The binder covers a largely helical patch of the proteic killer suppression protein from Actinomycetes, where charged and hydrophobic side chains lie side by side and neighbouring loops extend the surface.

Target sequence: MIRSFSSKDTERIWHEQYVKRVDRMVQRATLRKLELIHAAKDVEDLRVPPVNRLERLVGDRRGRHSTRVNAQSRLCFVWREGGADNVELVDYH

The binder is a nanobody (VHH), starting from this sequence: QLQLVESGGGLVQAGGSMRLSCAASRNILAFEVGWHRQAPGKQRELVAKIKLTSTDYADSVKGRFTISRDNTKNTVYLQMNSLKVEDTAVYYCAAYLARRGKEYWGQGTQVTVSS

The predicted pose of the binder on its target:
């Protein structure tokens, strides 16, 4: 389940609130992925289907995971004790 | 909104097998999906449920029924083996989305097991 967000825009998307600076298709895809993160009991649940492209992040974002929203965007989060913390939509070029 | 359509029901002899399908109008991967049944004069009961890779079964069907899903078809299945007359009921597909706190139901499909 999702416990916290580290981005106001991501939290607004979660509550189905309009976010002007995020494309509507991206907002919809993001919401679907957030729903999936919220349903997961274990972070490994997010590895299926493979298009989620679940990754464990390294470097400046160590201890985090990411999952794909589209070719340029991912959701990043910390997974602890059956839940996701500090969830945010991130643009990756 | 989510629409659910059950299919695959019908008449089957005791000891036989049958597979039910629940087709969804959208991707339901984030949903908890369950099969429920209601025999005449009885309360509706949960038979099996699936949430991501986790499954759970009523004691009365364990070892005989298997719930599964095909995400490419937005479809959840109930494989029913070693059917008994007491399995006769209308079977309903239900899907729950925790974010919205909403439950969605299909119209049901009749399963009749003859001795």
């Amino acid at each position: 389940m999702i416990r916290s967000f580290s981005s106001k825009d991501t939290e607004r998307i979660w509550h189905e609130q309009y976010v002007k600076r995020v494309d509507r298709m991206v907002q919809r895809a993001t919401l679907r992925k957030l729903e999936l993160i919220h349903a997961a009991k274990d972070v490994e649940d997010l590895r299926v289907p493979p298009v989620n492209r679940l990754e464990r992040l390294v470097g400046d974002r160590r201890g985090r995971h990411s999952t794909r929203v589209n070719a340029q965007s991912r959701l990043c989060f910390v997974w602890r004790e059956g839940g996701a913390d500090n969830v945010e939509l991130v643009d990756y070029h | 909104q989510l629409q659910l359509v059950e299919s695959g029901g019908g008449l089957v002899q005791a000891g036989g097998s049958m597979r039910l399908s629940c087709a969804a109008s959208r991707n339901i991967l984030a949903f908890e999906v369950g099969w429920h049944r209601q025999a005449p004069g009885k309360q509706r009961e949960l038979v099996a449920k699936i949430k991501l890779t986790s499954t759970d079964y009523a004691d009365s069907v364990k070892g005989r029924f298997t719930i599964s899903r095909d995400n490419t078809k937005n479809t959840v299945y109930l494989q029913m083996n070693s059917l008994k007359v007491e399995d006769t009921a209308v079977y309903y597909c239900a899907a729950y989305l925790a974010r919205r706190g909403k439950e969605y139901w299909g119209q049901g499909t009749q399963v009749t097991v003859s001795s």

All structures and binding outcomes here are computed predictions, and none comes from an assay. Each step makes one or two replacements in the parent sequence, the best binder so far, and is compared with it. Numbering runs sequentially along each chain instead of following an antibody scheme, and residues belong to the binder unless marked as the target's.

I'm planning to introduce K51I. What happens to binding?

Prediction: Binding stays about the same. Lys51 in CDR2 rests against target Ala39, which isoleucine only grazes. The lysine's charge appears dispensable, but the parent sequence stays as it is.

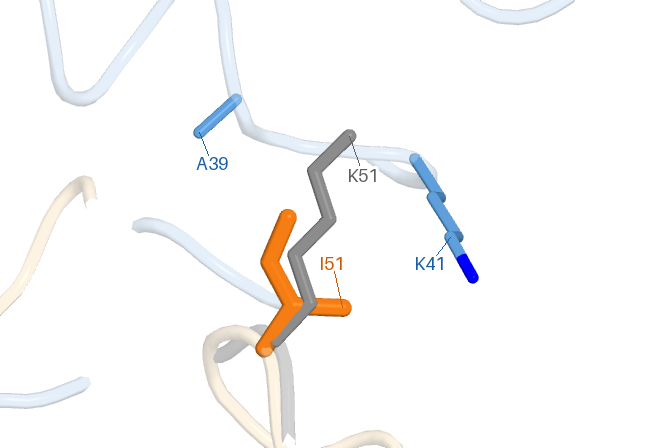
K51I beside target Ala39 and Lys41, with the old side chain gray, the new one orange and target residues blue. Dashes in these pictures mark polar contacts in a single prediction; the discussion ignores those that don't recur across predictions.

Could A98G boost the binder's affinity for the target?

Prediction: No, binding likely stays level. Ala98 in CDR3 hardly reaches target His38, and the same is true of glycine, so the methyl group seems to contribute little. Ala98 stays.

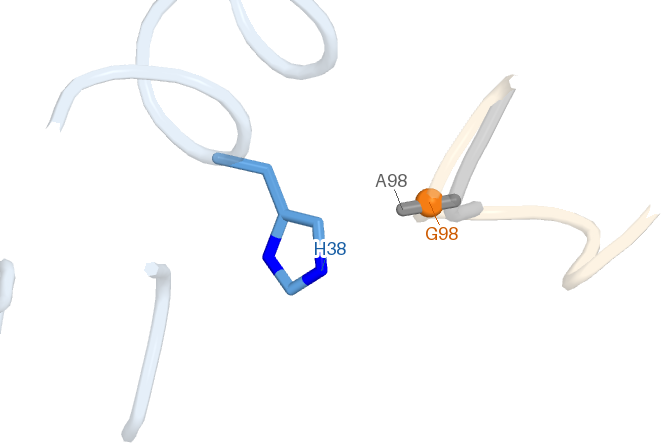
A98G next to target His38.

Would the binder bind better or worse after L52R?

Prediction: Far worse, apparently. Leu52 in CDR2 lies against target Ala39, Ala40 and Asp45, whereas the arginine variant has no reliable bound structure. A long, charged side chain may fit poorly beside the two alanines, even with an acid nearby.

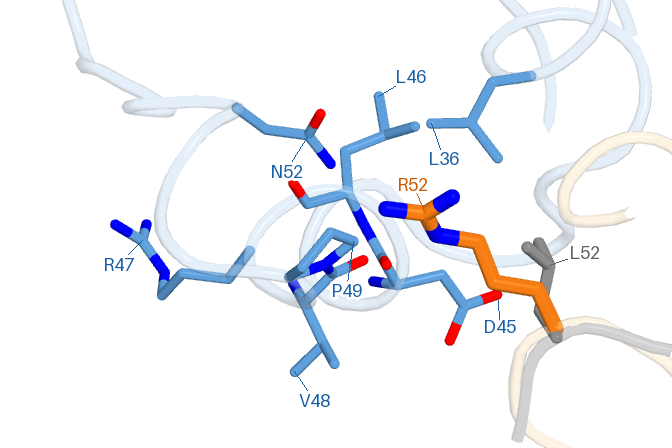
L52R laid onto the parent's pose, among target residues including Leu36, Asp45 and Val48.

Is L52W with L97N something I'd regret ordering?

Prediction: Probably; modelled binding gets much worse. The pair replaces both the CDR2 leucine by target Ala39, Ala40 and Asp45 and the CDR3 leucine against target Glu35, and the variant cannot be placed with confidence. Tryptophan may be too bulky or asparagine too polar, but their effects cannot be separated.

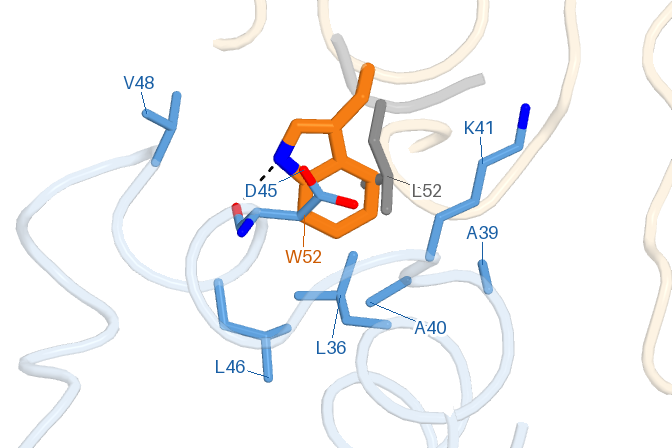
L52W with nearby target residues, including Leu36, Ala39, Ala40 and Asp45.

Suppose I introduce K51L. What happens to binding?

Prediction: Binding increases, and K51L joins the parent sequence. Where lysine rests on target Ala39, leucine only brushes target Ala39 and Lys41, and neighbouring Leu52 loses its own contact with that alanine. These contacts explain neither the gain nor why leucine does better than isoleucine.

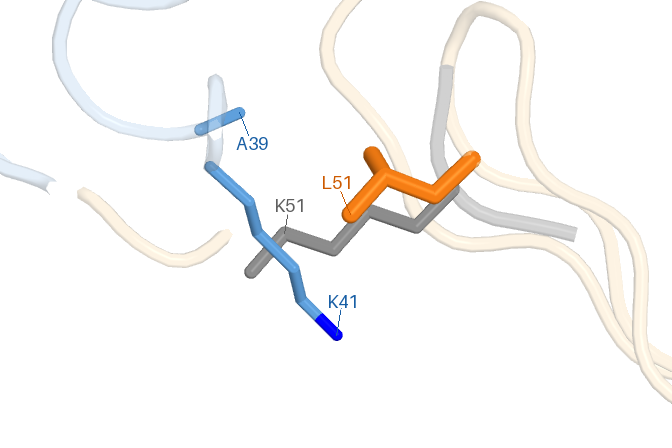
K51L beside target Ala39 and Lys41.

Could L29I with L52D strengthen binding?

Prediction: No, the pair likely weakens it sharply. In the parent sequence, Leu29 in CDR1 meets target Leu36 and Pro49, while Leu52 meets target Leu36, Ala40 and Asp45. No dependable complex emerges for the variant. Aspartate would bring a negative charge near target Asp45, a plausible penalty, though L29I may also contribute.

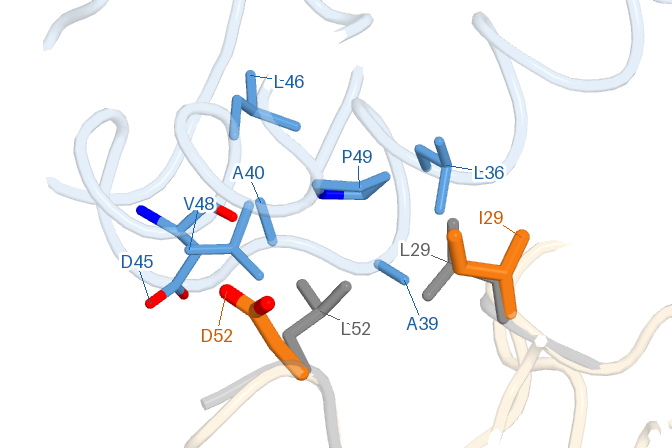
L52D and L29I laid onto the parent's pose, near target Leu36, Ala40, Asp45 and Pro49.

Would binding be better or worse after L52F and R99Y together?

Prediction: Much worse. Phe52 keeps contact with target Ala40 and Asp45 and trades target Leu36 for Ala39. In CDR3, Arg99 forms salt bridges with target Glu16 and Glu35 and a hydrogen bond to the backbone of target Trp14. Tyrosine loses all three and lies against target Trp14 and His38.

Arg100 takes over the backbone bond, but Leu29 leaves target Pro49, and Thr53 leaves target Asp45 and Val48. The lost charge is a plausible cause, although this step isolates neither replacement.

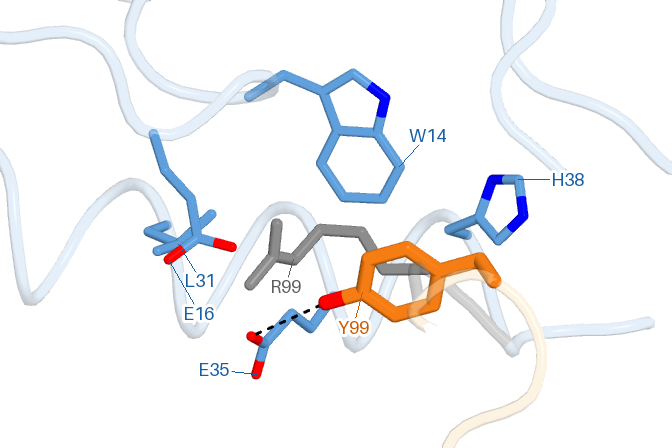
R99Y among target Trp14, Glu16, Leu31, Glu35 and His38.

Would I regret ordering T53G with R99Y?

Prediction: Probably; computed binding falls steeply. Glycine removes the CDR2 threonine that hydrogen-bonds to target Asp45 and touches target Val48, while tyrosine cannot reproduce the salt bridges of Arg99. The variant's position on the target is uncertain. Two poor variants now share R99Y, which casts suspicion on it.

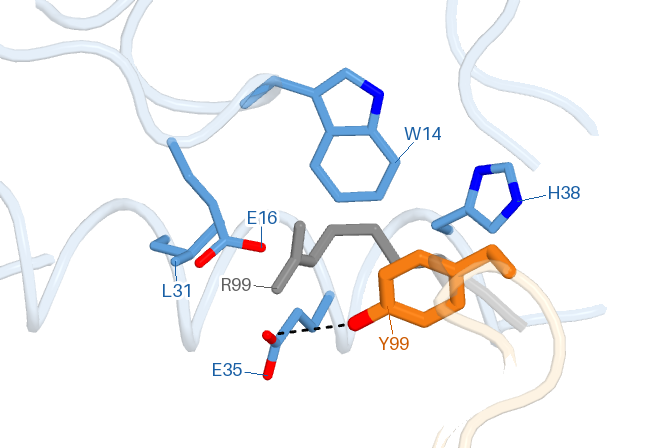
R99Y with target Trp14, Glu16, Leu31, Glu35 and His38 around it.

I'm planning to combine S54H and R99K. What happens to binding?

Prediction: Binding increases, and both replacements enter the parent sequence. Ser54 in CDR2 has no lasting contact with the target, whereas the larger histidine reaches target Asp45, resting against it and forming a hydrogen bond. Lys99 gives up the salt bridge to target Glu35 but keeps the one to target Glu16 and the bond to the target's Trp14 backbone. Leu51 also settles against target Lys41. Either replacement, or both, could account for the gain.

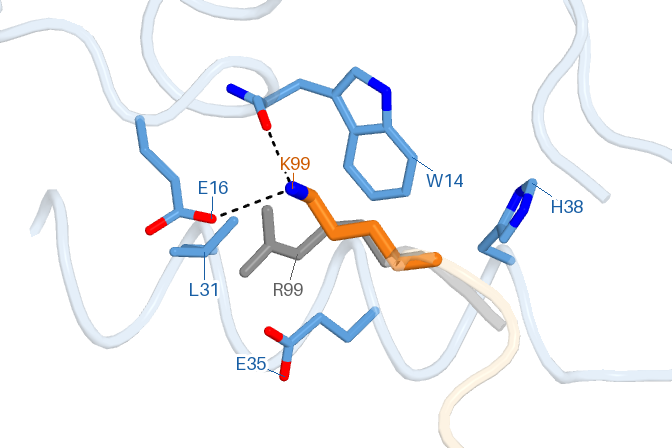
R99K among target Trp14, Glu16, Leu31, Glu35 and His38.

Could L52F on its own boost affinity?

Prediction: Yes, it likely does, and Phe52 is carried forward. The ring keeps leucine's contacts with target Leu36, Ala40 and Asp45 and adds target Ala39. Fuller coverage of this mostly nonpolar spot seems to outweigh Thr53 losing its contacts with target Asp45 and Val48. This also points to R99Y as the liability in the earlier pairing with L52F, although the parent sequence has since changed.

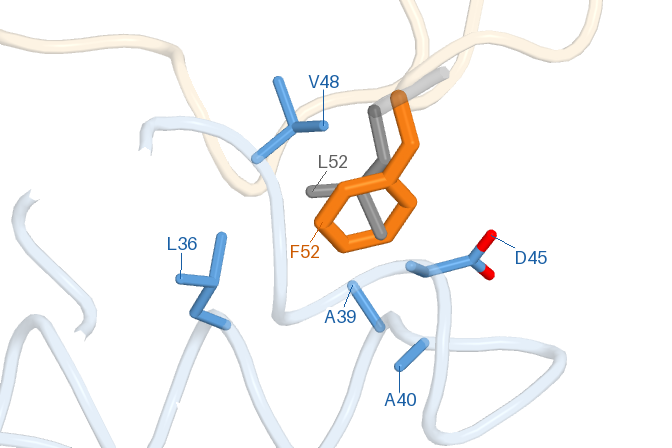
L52F beside target Leu36, Ala39, Ala40, Asp45 and Val48.

Would the binder do better or worse with L29I and F52L?

Prediction: Worse, apparently. Ile29 keeps target Pro49 and adds target Leu36, and Thr53 regains target Val48, but Leu52 lacks the ring's contacts with target Leu36 and Ala39. Since F52L undoes the previous gain, it is the likelier cause.

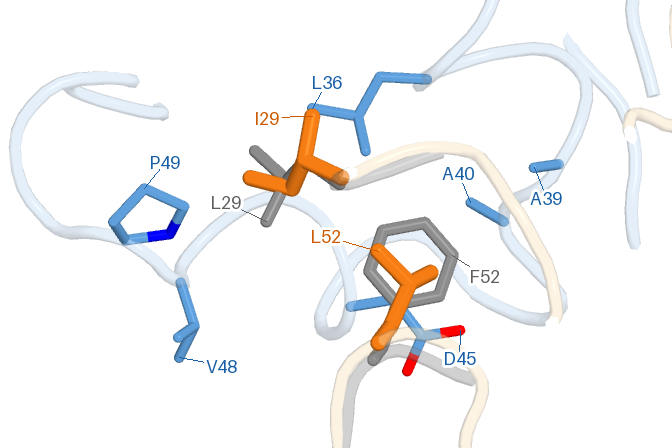
F52L and L29I near target Leu36, Ala39, Ala40, Asp45 and Pro49.

Is L29N something I'd regret ordering, binding-wise?

Prediction: Not really; expected binding is about unchanged. Leu29 rests on target Pro49, while asparagine only skims target Leu36 and Pro49. That hydrophobic contact appears to matter little, and the parent sequence keeps Leu29.

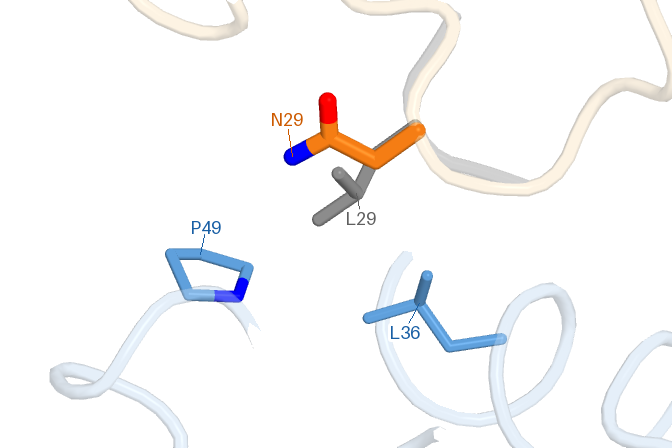
L29N beside target Leu36 and Pro49.

What happens to binding if I introduce F52K and H54Q?

Prediction: Binding decreases greatly. The pair removes both the phenylalanine ring that covers target Leu36, Ala39 and Ala40 and the histidine bonded to target Asp45, and no trustworthy bound arrangement results. This fits the idea that position 52 tolerates charge poorly, though the share due to H54Q is unknown.

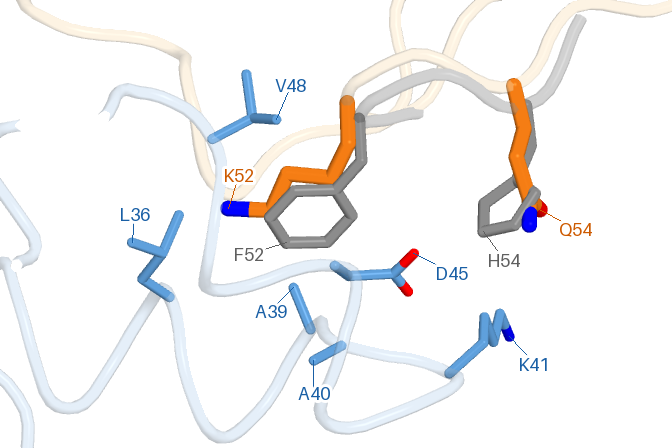
F52K and H54Q laid onto the parent's pose, near target Leu36, Ala39, Ala40 and Asp45.

Could L29Y with K99I tighten binding?

Prediction: No, it likely reduces binding a great deal. Tyr29 keeps target Pro49 and adds target Leu36. Ile99 lies against target Trp14 and His38, without lysine's backbone hydrogen bond or its salt bridge to target Glu16. Leu97 loses target Glu35, while Arg100 gains a salt bridge to it. The lost polar contacts make K99I the stronger suspect.

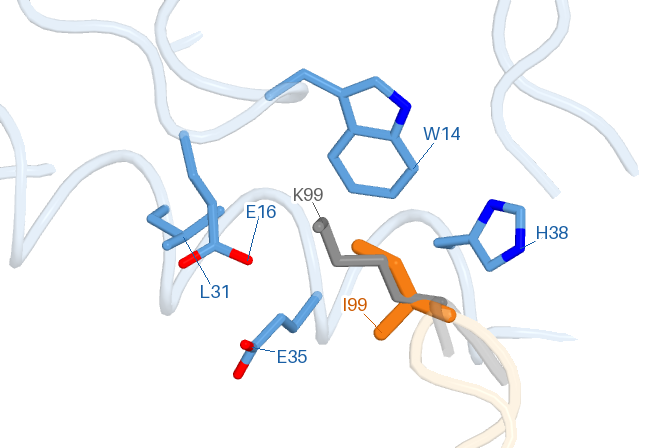
K99I among target Trp14, Glu16, Leu31, Glu35 and His38.

Would the binder bind better or worse after R100K?

Prediction: Neither, it should be similar. Arginine and lysine at this CDR3 position both form a salt bridge with target Glu16, so either positive group seems to serve. Arg100 stays.

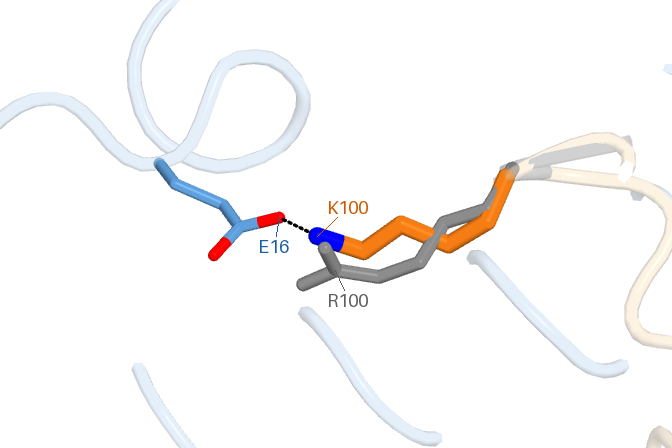
R100K next to target Glu16.

Is K99L a replacement I'd regret ordering?

Prediction: Probably; modelled binding gets far worse. Leucine touches target Trp14 and His38, but its side chain can neither pair with target Glu16 nor donate a hydrogen bond to the target's Trp14 backbone. As the only replacement in this step, it suggests that hydrophobic contact cannot stand in for lysine's charged tip.

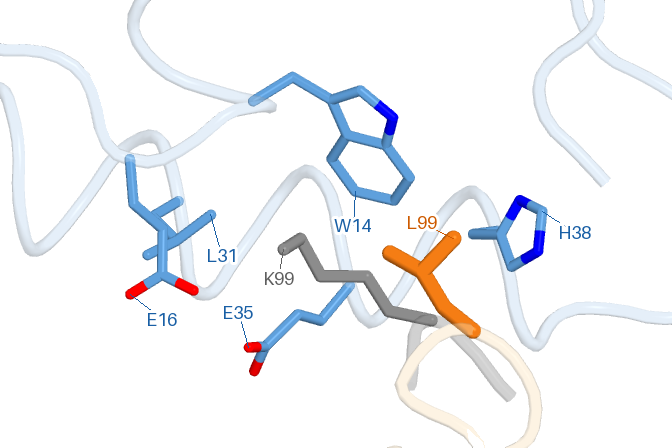
K99L among target Trp14, Glu16, Leu31, Glu35 and His38.

I'm planning to introduce A30D. How does binding respond?

Prediction: It decreases sharply. Ala30 in CDR1 fits against target Glu35 and Leu36. Aspartate keeps both contacts but puts its negative charge close to that glutamate, which probably repels it. Leu29 also loses target Pro49 and Leu97 loses target Glu35, while His54 picks up target Lys41.

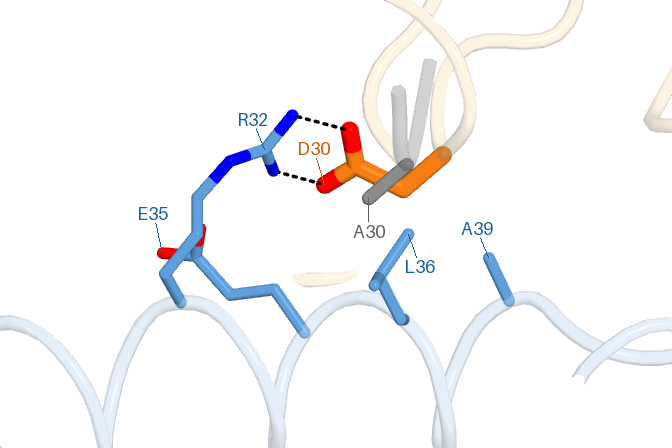
A30D beside target Arg32, Glu35, Leu36 and Ala39.

Could K99Y boost affinity for the target?

Prediction: No, it likely lowers it greatly. Tyrosine hydrogen-bonds to target Trp14 and His15 and lies against target Trp14 and His38, but lysine's salt bridge to target Glu16 is gone, and Leu97 leaves target Glu35. New contacts from Arg100 to both target glutamates and from His54 to target Lys41 do not compensate. Position 99 appears to need a positive charge even when hydrogen bonds are available.

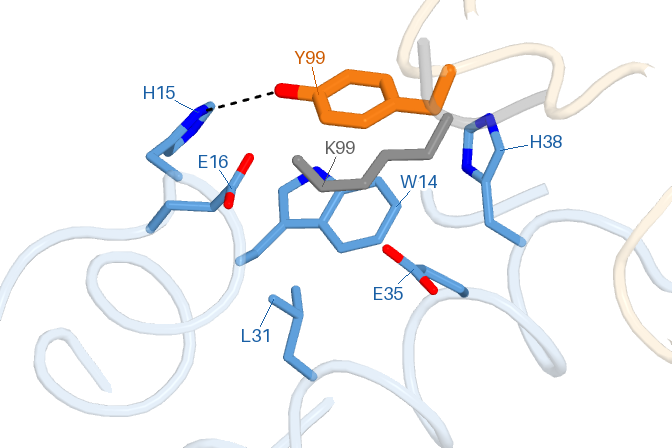
K99Y among target Trp14, His15, Glu16, Leu31, Glu35 and His38.

The best design overall carries K51L, L52F, S54H and R99K, and is predicted to bind far better than the start, with a confidently modelled interface. Its sequence is: QLQLVESGGGLVQAGGSMRLSCAASRNILAFEVGWHRQAPGKQRELVAKILFTHTDYADSVKGRFTISRDNTKNTVYLQMNSLKVEDTAVYYCAAYLAKRGKEYWGQGTQVTVSS

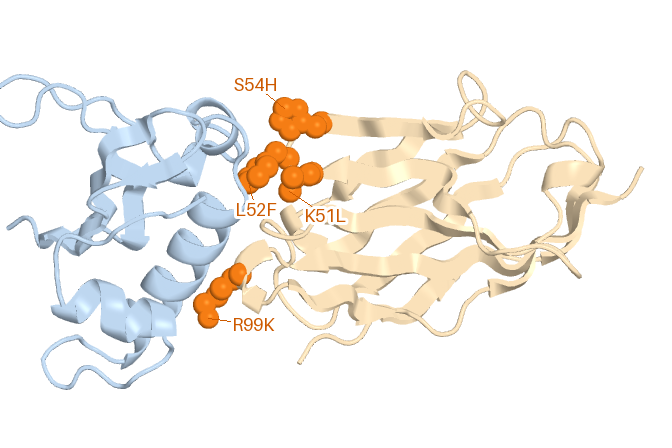
The whole final complex, with the target pale blue, the binder pale orange and the side chains that differ from the start as orange spheres.

What does this target want from a binder?

The predictions favor an interface carried by hydrophobic contact in CDR2 and positive charge in CDR3. At position 52, phenylalanine does best of the residues tried, covering target Leu36, Ala39, Ala40 and Asp45. It is flanked by Leu51 against target Lys41 and by His54 bonded to target Asp45, though histidine's benefit is seen only together with R99K. Position 99 calls for lysine or arginine to reach target Glu16 and the target's Trp14 backbone, and either also serves at position 100. Around target Glu35, the best design keeps a small, neutral Ala30, a contact from Leu97 and a salt bridge from Arg26, which no step varies. Positions 29 and 98 appear more forgiving.

The predictions disfavor an uncharged side chain at position 99, an acid at position 30 and arginine at position 52. Aspartate, lysine and tryptophan at position 52 also look best avoided, although each is tested only alongside another replacement.